Fitting a nanobody to dihydroneopterin aldolase

How does a protein grip a surface crowded with both kinds of charge? Our site, on an archaeal dihydroneopterin aldolase, sets a glutamate-rich helix beside strands where arginines and glutamates lie close together. A side chain that suits one neighbor may repel the next.

Here is the target: MPTEREAAAFEAGIKLGALYHQFVGSPVSAETAESLEVAMEESISLQPFVRSVSVEIDRQMLGRNVFGYGELAGKMLRAEVEIDRHGARVRARLEYDPQADYPLMSLLD

And here is the starting nanobody: QVQLQESGGGLVQPGGSLRLSCAASGSLDSSIYVGWYRQPPGKQREWVATINARGLTNYADSVKGRFAISRDNAKNTVYLQMNDLKPEDTAVYYCNAPDEYDDSWGQGTQVTVSS

Predicted complex (target, then binder):
Amino acid sequence: MPTEREAAAFEAGIKLGALYHQFVGSPVSAETAESLEVAMEESISLQPFVRSVSVEIDRQMLGRNVFGYGELAGKMLRAEVEIDRHGARVRARLEYDPQADYPLMSLLD
Amino acid sequence: QVQLQESGGGLVQPGGSLRLSCAASGSLDSSIYVGWYRQPPGKQREWVATINARGLTNYADSVKGRFAISRDNAKNTVYLQMNDLKPEDTAVYYCNAPDEYDDSWGQGTQVTVSS
């Protein structure tokens, strides 16, 4: 059987993955970015074992089409979740890694 | 490093109220969230409530509707308002505010709910 810590780490991965895949591609502008951050935080916070979630969209990376908006990309996201599953506490982060050109998901100490 | 100090604990009768405070030595604006935990006698520490930098709150099922977490960034303080207290709420209450690389915990404040 997995340890409680291993199970909590698995949950943290699920939540970051859900945050990424459910929201990447969404229309976004500088004017709507805060509302989208709130929606992401509230949505993930509903899920089991989530103690906190924080999301930031990098406004400097936002594009604009002829209608004044862009699409949310993974590299624009910085997010952190904290999971507490049966007393096992795990933190995880989504953050763009420019060396790998990849929105990296990792466990925190 | 943010240093934390809990206060506001005490002895209270069932149905009573207490407000706990978590005062920080530095700005809480850089903390992603602040959480309250409790350790009941003879049990493991358990999560109670969390508030993130935006003010989004989350609560353990056992305290929903009775406890309210809030923050005052001007005072660098997070509060836990505890209403309708029950004997099961008896515990040492701790606050926690992780910074980027470290966890910060206070020393705790005792809450005793006794008839």

Every structure and every change in binding comes from computer modelling of the interface, with nothing measured. Numbering runs sequentially along each chain, without an antibody scheme. At the start, the binder's CDR2 loop meets the helix and a neighboring strand, CDR1 lies across the strands, and CDR3 approaches their arginines. Each candidate makes its swaps on the running best.

We begin with Arg54 to Ser in CDR2, and predicted affinity goes down. The arginine forms salt bridges with the target's Glu37 and Glu41, rests against Val38 and hydrogen-bonds to the Val55 backbone. With serine, the model finds no convincing placement for the binder, plausibly because this side chain is too short to reach the helix. We keep arginine.

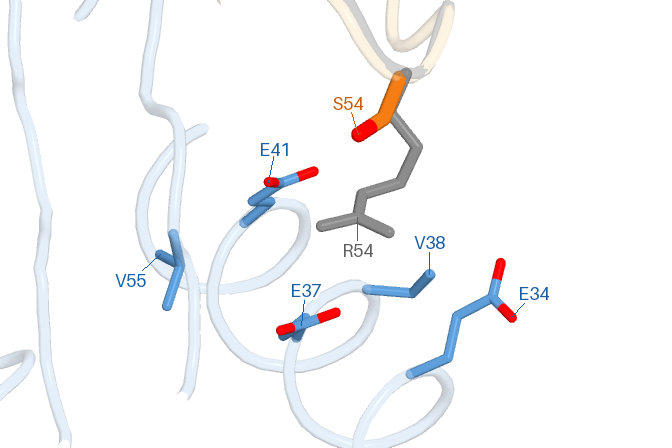
Arg54 to Ser, overlaid on the earlier pose near the target's Glu37 and Glu41, with the old side chain gray, the new one orange and target residues blue. These views use one predicted model apiece and draw its polar contacts as dashes; the text follows the consensus of the predictions, so the two can differ.

Next come Ile32 to Ser, Thr50 to Asn and Asp99 to Ser. The modelled outcome is a loss. In the running best, Ile32 leans on the target's Glu80, Thr50 hydrogen-bonds to the Arg51 backbone, and the backbone of Asp99 bonds to Arg91. The candidate has no reliable pose, so we drop it without knowing which swap is responsible.

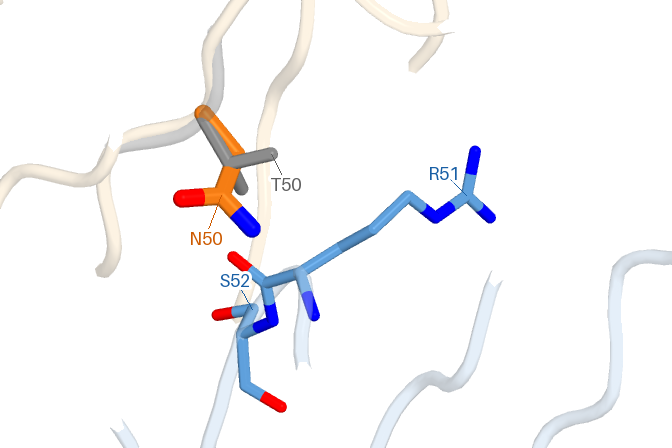
Thr50 to Asn, overlaid on the earlier pose beside the target's Arg51 and Ser52.

With Pro98 to Val in CDR3, the binder is predicted to hold on about as avidly as the running best. Proline only grazes the target's Glu82, Arg89 and Arg91, and valine just brushes Arg91. Some contacts elsewhere lapse, but this position seems to contribute little directly. Proline stays.

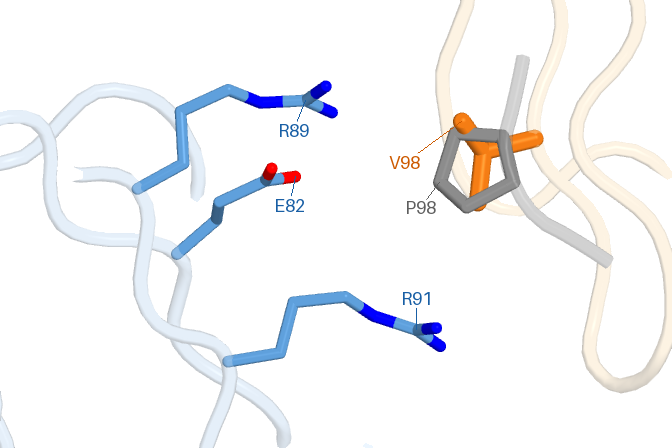
Pro98 to Val, with the target's Glu82, Arg89 and Arg91.

Now take Tyr33 to Trp in CDR1. The computation places it above the running best. Tyrosine sits against the target's Ser52 and Glu82 and hydrogen-bonds to Glu82 and Arg89. Tryptophan gives up those bonds but spreads over Ser52, Val53, Ser54, Glu80, Val81 and Glu82. Nearby, the binder's Thr50 gains a hydrogen bond to the target's Ser52. Covering the strands with a broad ring appears to be worth more than the tyrosine's hydroxyl, and we carry Trp33 forward.

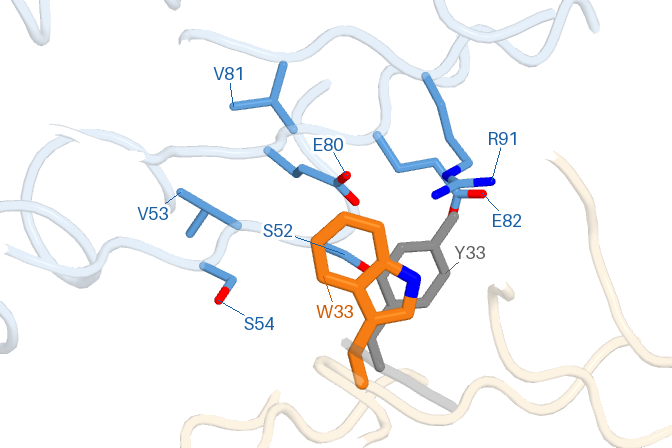
Tyr33 to Trp, with the target's Ser52 to Ser54 and Glu80 to Glu82.

Under Asp99 to Asn, Glu100 to Gln and Asp103 to Tyr, predicted affinity falls sharply. Glu100 had salt bridges to the target's Arg78 and Arg93, and Asp103 to Arg89 and Arg91. No dependable pose remains. Stripping so much negative charge from a loop facing arginines is the likely cause, and the acids stay.

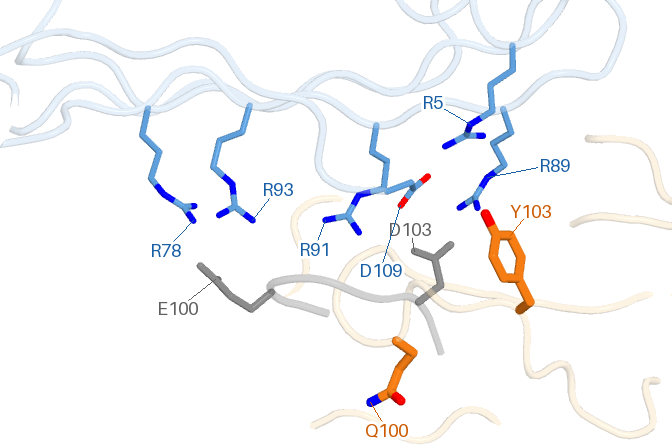
Asp103 to Tyr and Glu100 to Gln, overlaid on the earlier pose near the target's Arg78, Arg89, Arg91 and Arg93.

For Ile32 to Phe, Asp99 to Glu and Asp102 to Ile, the computed result is a large loss. Ile32 had rested on the target's Ser54 and Glu80, while both aspartates bonded to Arg91 through their backbones. Crowding or lost charge could matter, but with no trustworthy pose we cannot tell. We discard the set.

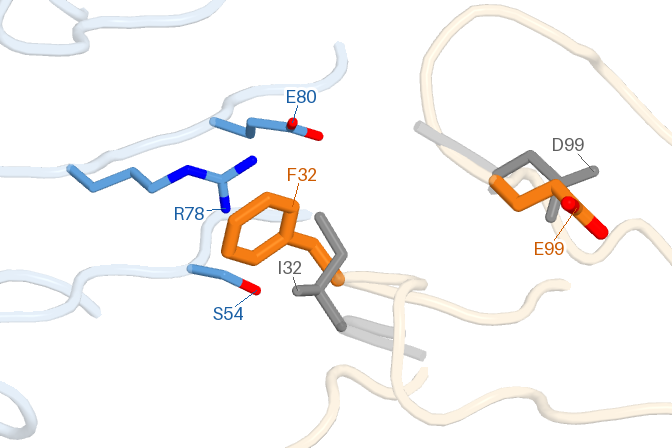
Ile32 to Phe and Asp99 to Glu, with the target's Ser54, Arg78 and Glu80.

The candidate with Ile32 to Arg, Arg54 to His and Asp103 to Glu should, by the model, bind more avidly than the running best. Arg32 adds a salt bridge to the packing on the target's Glu80, despite coming near Arg78 and Arg93. His54 trades the arginine's salt bridges for hydrogen bonds to Glu37 and Glu41, and lies along the helix from Glu34 to Glu41. Glu103 keeps the bridge to Arg89, loses the one to Arg91 and sits near the like-charged Glu82. We cannot divide the credit, and all three swaps go forward.

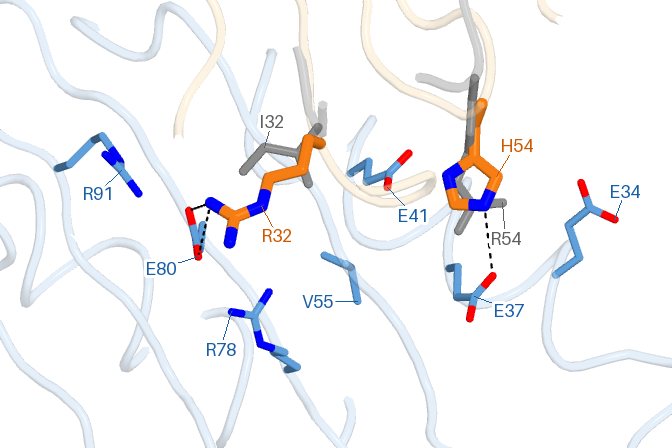
Arg54 to His and Ile32 to Arg, with the target's Glu34, Glu37, Glu41, Arg78 and Glu80.

Consider Trp33 to Gly, His54 to Asn and Leu56 to Arg. Modelling puts this far below the running best, and no credible complex emerges. The swaps remove the ring covering the target's strands, shrink the side chain along its helix, and replace a leucine resting on Glu41. Lost packing is a reasonable suspect, and we keep none of them.

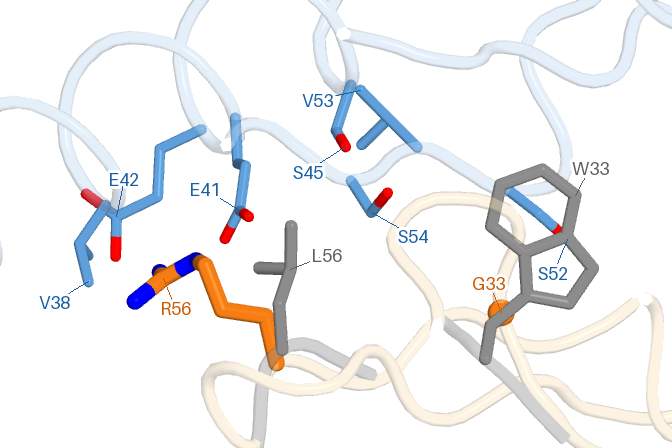
Trp33 to Gly and Leu56 to Arg, overlaid on the earlier pose near the target's Glu41, Glu42 and Ser52 to Ser54.

Under Thr50 to Trp, His54 to Lys and Glu100 to Tyr, expected affinity drops steeply, and the binder's placement is uncertain. Lysine looks sensible beside the helix's glutamates. But the candidate also puts a bulky ring where threonine bonds to the target's Ser52, and removes the acid paired with Arg78 and Arg93. We set it aside with lysine's own effect unresolved.

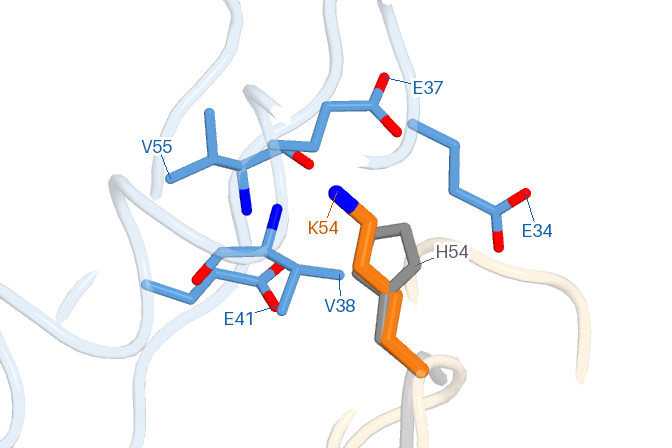
His54 to Lys, overlaid on the earlier pose near the target's Glu34, Glu37 and Glu41.

The predicted outcome of Asn52 to Val in CDR2 is a large loss. Asparagine links helix and strand, hydrogen-bonding to the target's Glu41 and the Val53 backbone. Valine's side chain can do neither and merely touches Ser54. The binder's Trp33 also loses its packing on the target's Ser52 through Ser54, though it gains a bond to Glu80. So this small polar residue probably helps seat its neighbors too, and we retain it.

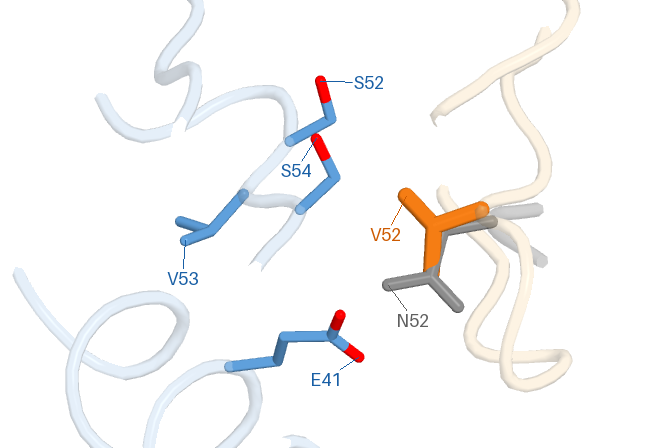
Asn52 to Val, with the target's Glu41, Ser52, Val53 and Ser54.

With Arg32 to Tyr, Thr50 to Ile and Asp102 to Phe, the binder is expected to attach much less avidly. Gone are the charge that pairs with the target's Glu80, the hydroxyl facing Ser52, and an acid near Arg91. The model cannot settle on a pose, perhaps because these greasier replacements leave polar partners unsatisfied. The running best stands.

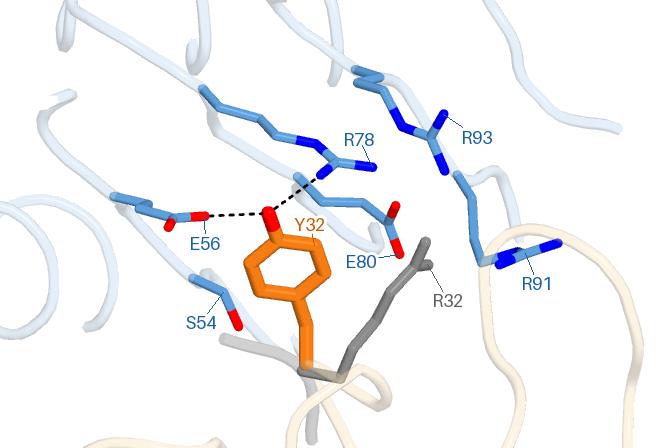
Arg32 to Tyr, with the target's Ser54, Glu56, Arg78 and Glu80.

Now Ser31 to Leu, Ala53 to Lys and Tyr101 to Asp. The prediction places this candidate above the running best. Position 31 makes no lasting contact either way. Lys53 reaches the target's Glu56 for a salt bridge where alanine had no steady partner. Asp101 pairs with Arg93, which tyrosine only skimmed, while the binder's Glu100 gives up its own bridge to that arginine. The new charge pairs plausibly explain the gain, though neither is tested alone. We adopt all three swaps.

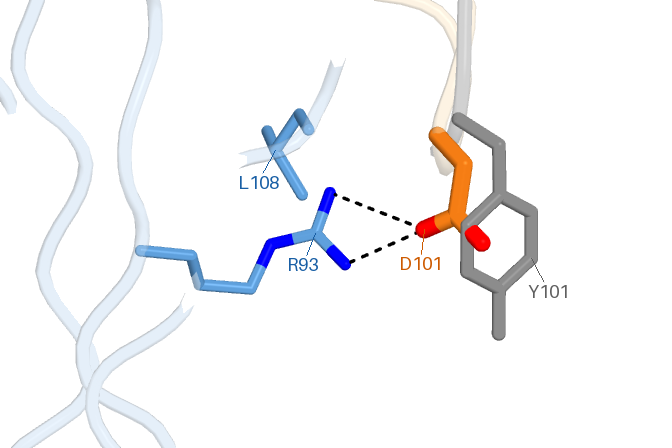
Tyr101 to Asp, with the target's Arg93 and Leu108.

Under Pro98 to Glu, Asp101 to Pro and Glu103 to Leu, computed affinity goes down a long way. Pro101 and Leu103 make no steady contacts, so the salt bridges to the target's Arg93 and Arg89 vanish. Glu98 only brushes Arg91. An acid apparently needs to sit in the right place, and we keep the earlier loop.

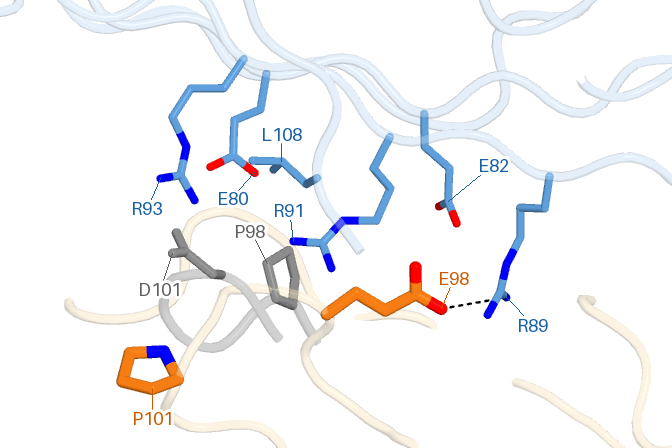
Pro98 to Glu and Asp101 to Pro, with the target's Arg89, Arg91 and Arg93.

For Leu56 to Ile, Pro98 to Gly and Asp102 to Asn, the modelled result is a loss. Isoleucine rests on the target's Glu41 and Glu42 just as leucine does. Gly98 has no steady contact, and Asn102 loses the backbone bond to Arg91. Elsewhere contacts shift, and the binder's Arg32 stops packing on the target's Ser54 and Glu80. A looser CDR3 may be responsible, and we pass on these swaps.

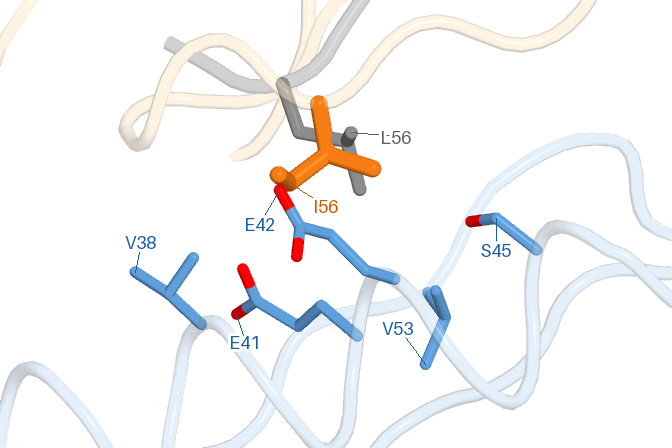
Leu56 to Ile, with the target's Val38, Glu41, Glu42 and Ser45.

The binder with Arg32 to His, His54 to Tyr and Asn58 to Asp is predicted to bind far less avidly. In the running best, Arg32 bridges to the target's Glu56 and Glu80, His54 bonds to Glu37 and Glu41, and Asn58 bonds to the backbone of Val50 and Arg51. Disturbing them together leaves no reliable pose, so we keep the originals.

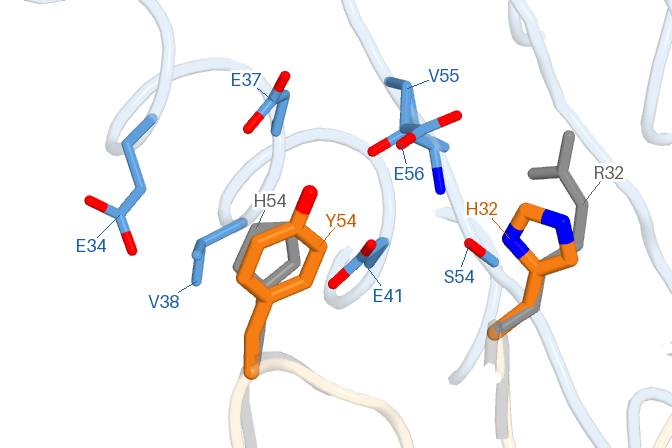
Arg32 to His and His54 to Tyr, overlaid on the earlier pose near the target's Glu37, Glu41, Ser54 and Glu56.

Take Arg32 to Leu, Leu56 to Asp and Asn58 to Arg. The model ranks this far below the running best and cannot place it convincingly. Leu32 cannot form salt bridges, Asp56 would face the target's Glu41 and Glu42, and Arg58 would approach Arg51. Like charges may be repelling each other, and we reject the set.

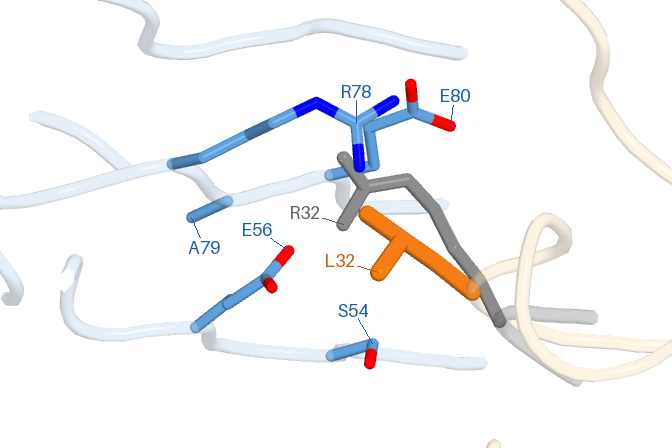
Arg32 to Leu, with the target's Ser54, Glu56, Arg78 and Glu80.

Under His54 to Thr, predicted affinity falls sharply, with no dependable pose. Histidine had packed along the target's helix and bonded to Glu37 and Glu41. Threonine, like serine earlier, probably lacks the reach to do the same. Histidine stays.

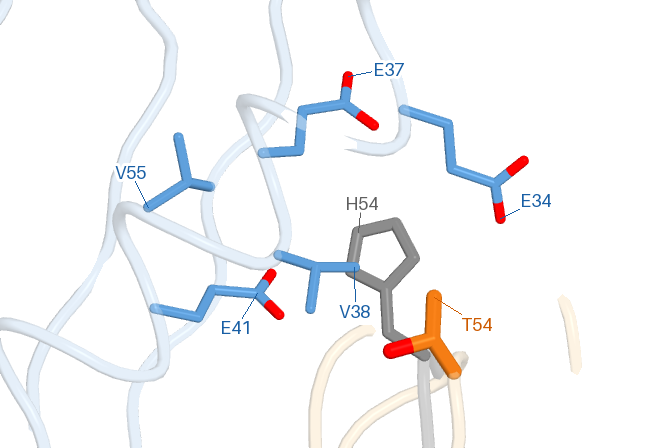
His54 to Thr, overlaid on the earlier pose near the target's Glu34, Glu37, Val38 and Glu41.

The overall best therefore carries Leu31, Arg32, Trp33, Lys53, His54, Asp101 and Glu103. It is predicted to bind far better than the start, with a confidently modelled interface.

Its sequence is: QVQLQESGGGLVQPGGSLRLSCAASGSLDSLRWVGWYRQPPGKQREWVATINKHGLTNYADSVKGRFAISRDNAKNTVYLQMNDLKPEDTAVYYCNAPDEDDESWGQGTQVTVSS

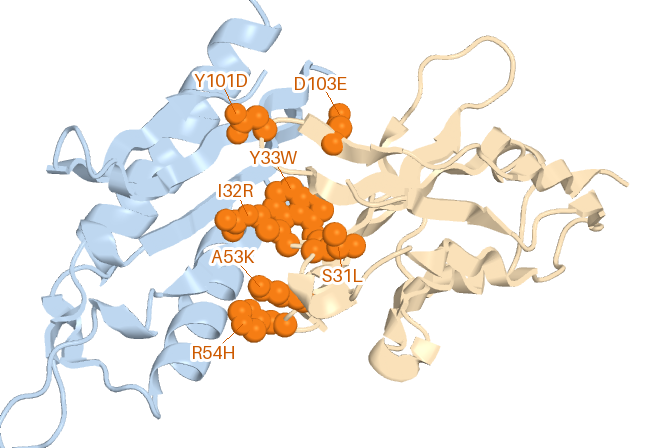
The whole final complex, with the target pale blue, the binder pale orange and side chains that differ from the start as orange spheres.

So what does this target want? The predictions favor a broad ring at binder position 33, where tryptophan covers the strands, and a hydrogen-bonding side chain at 52, where asparagine links them to the helix. At 54 they favor histidine or arginine, able to reach and bond with the target's Glu37 and Glu41. Single swaps support these preferences.

With less certainty, they favor positive side chains at 32 and 53, facing the target's Glu80 and Glu56, and acids in CDR3, with those at 101 and 103 meeting Arg93 and Arg89. The binder's Thr50 and Asn58 add hydrogen bonds, and its Leu56 packs on the helix. The predictions argue against short side chains at 54, a nonpolar one at 52, and stripping the acids from CDR3.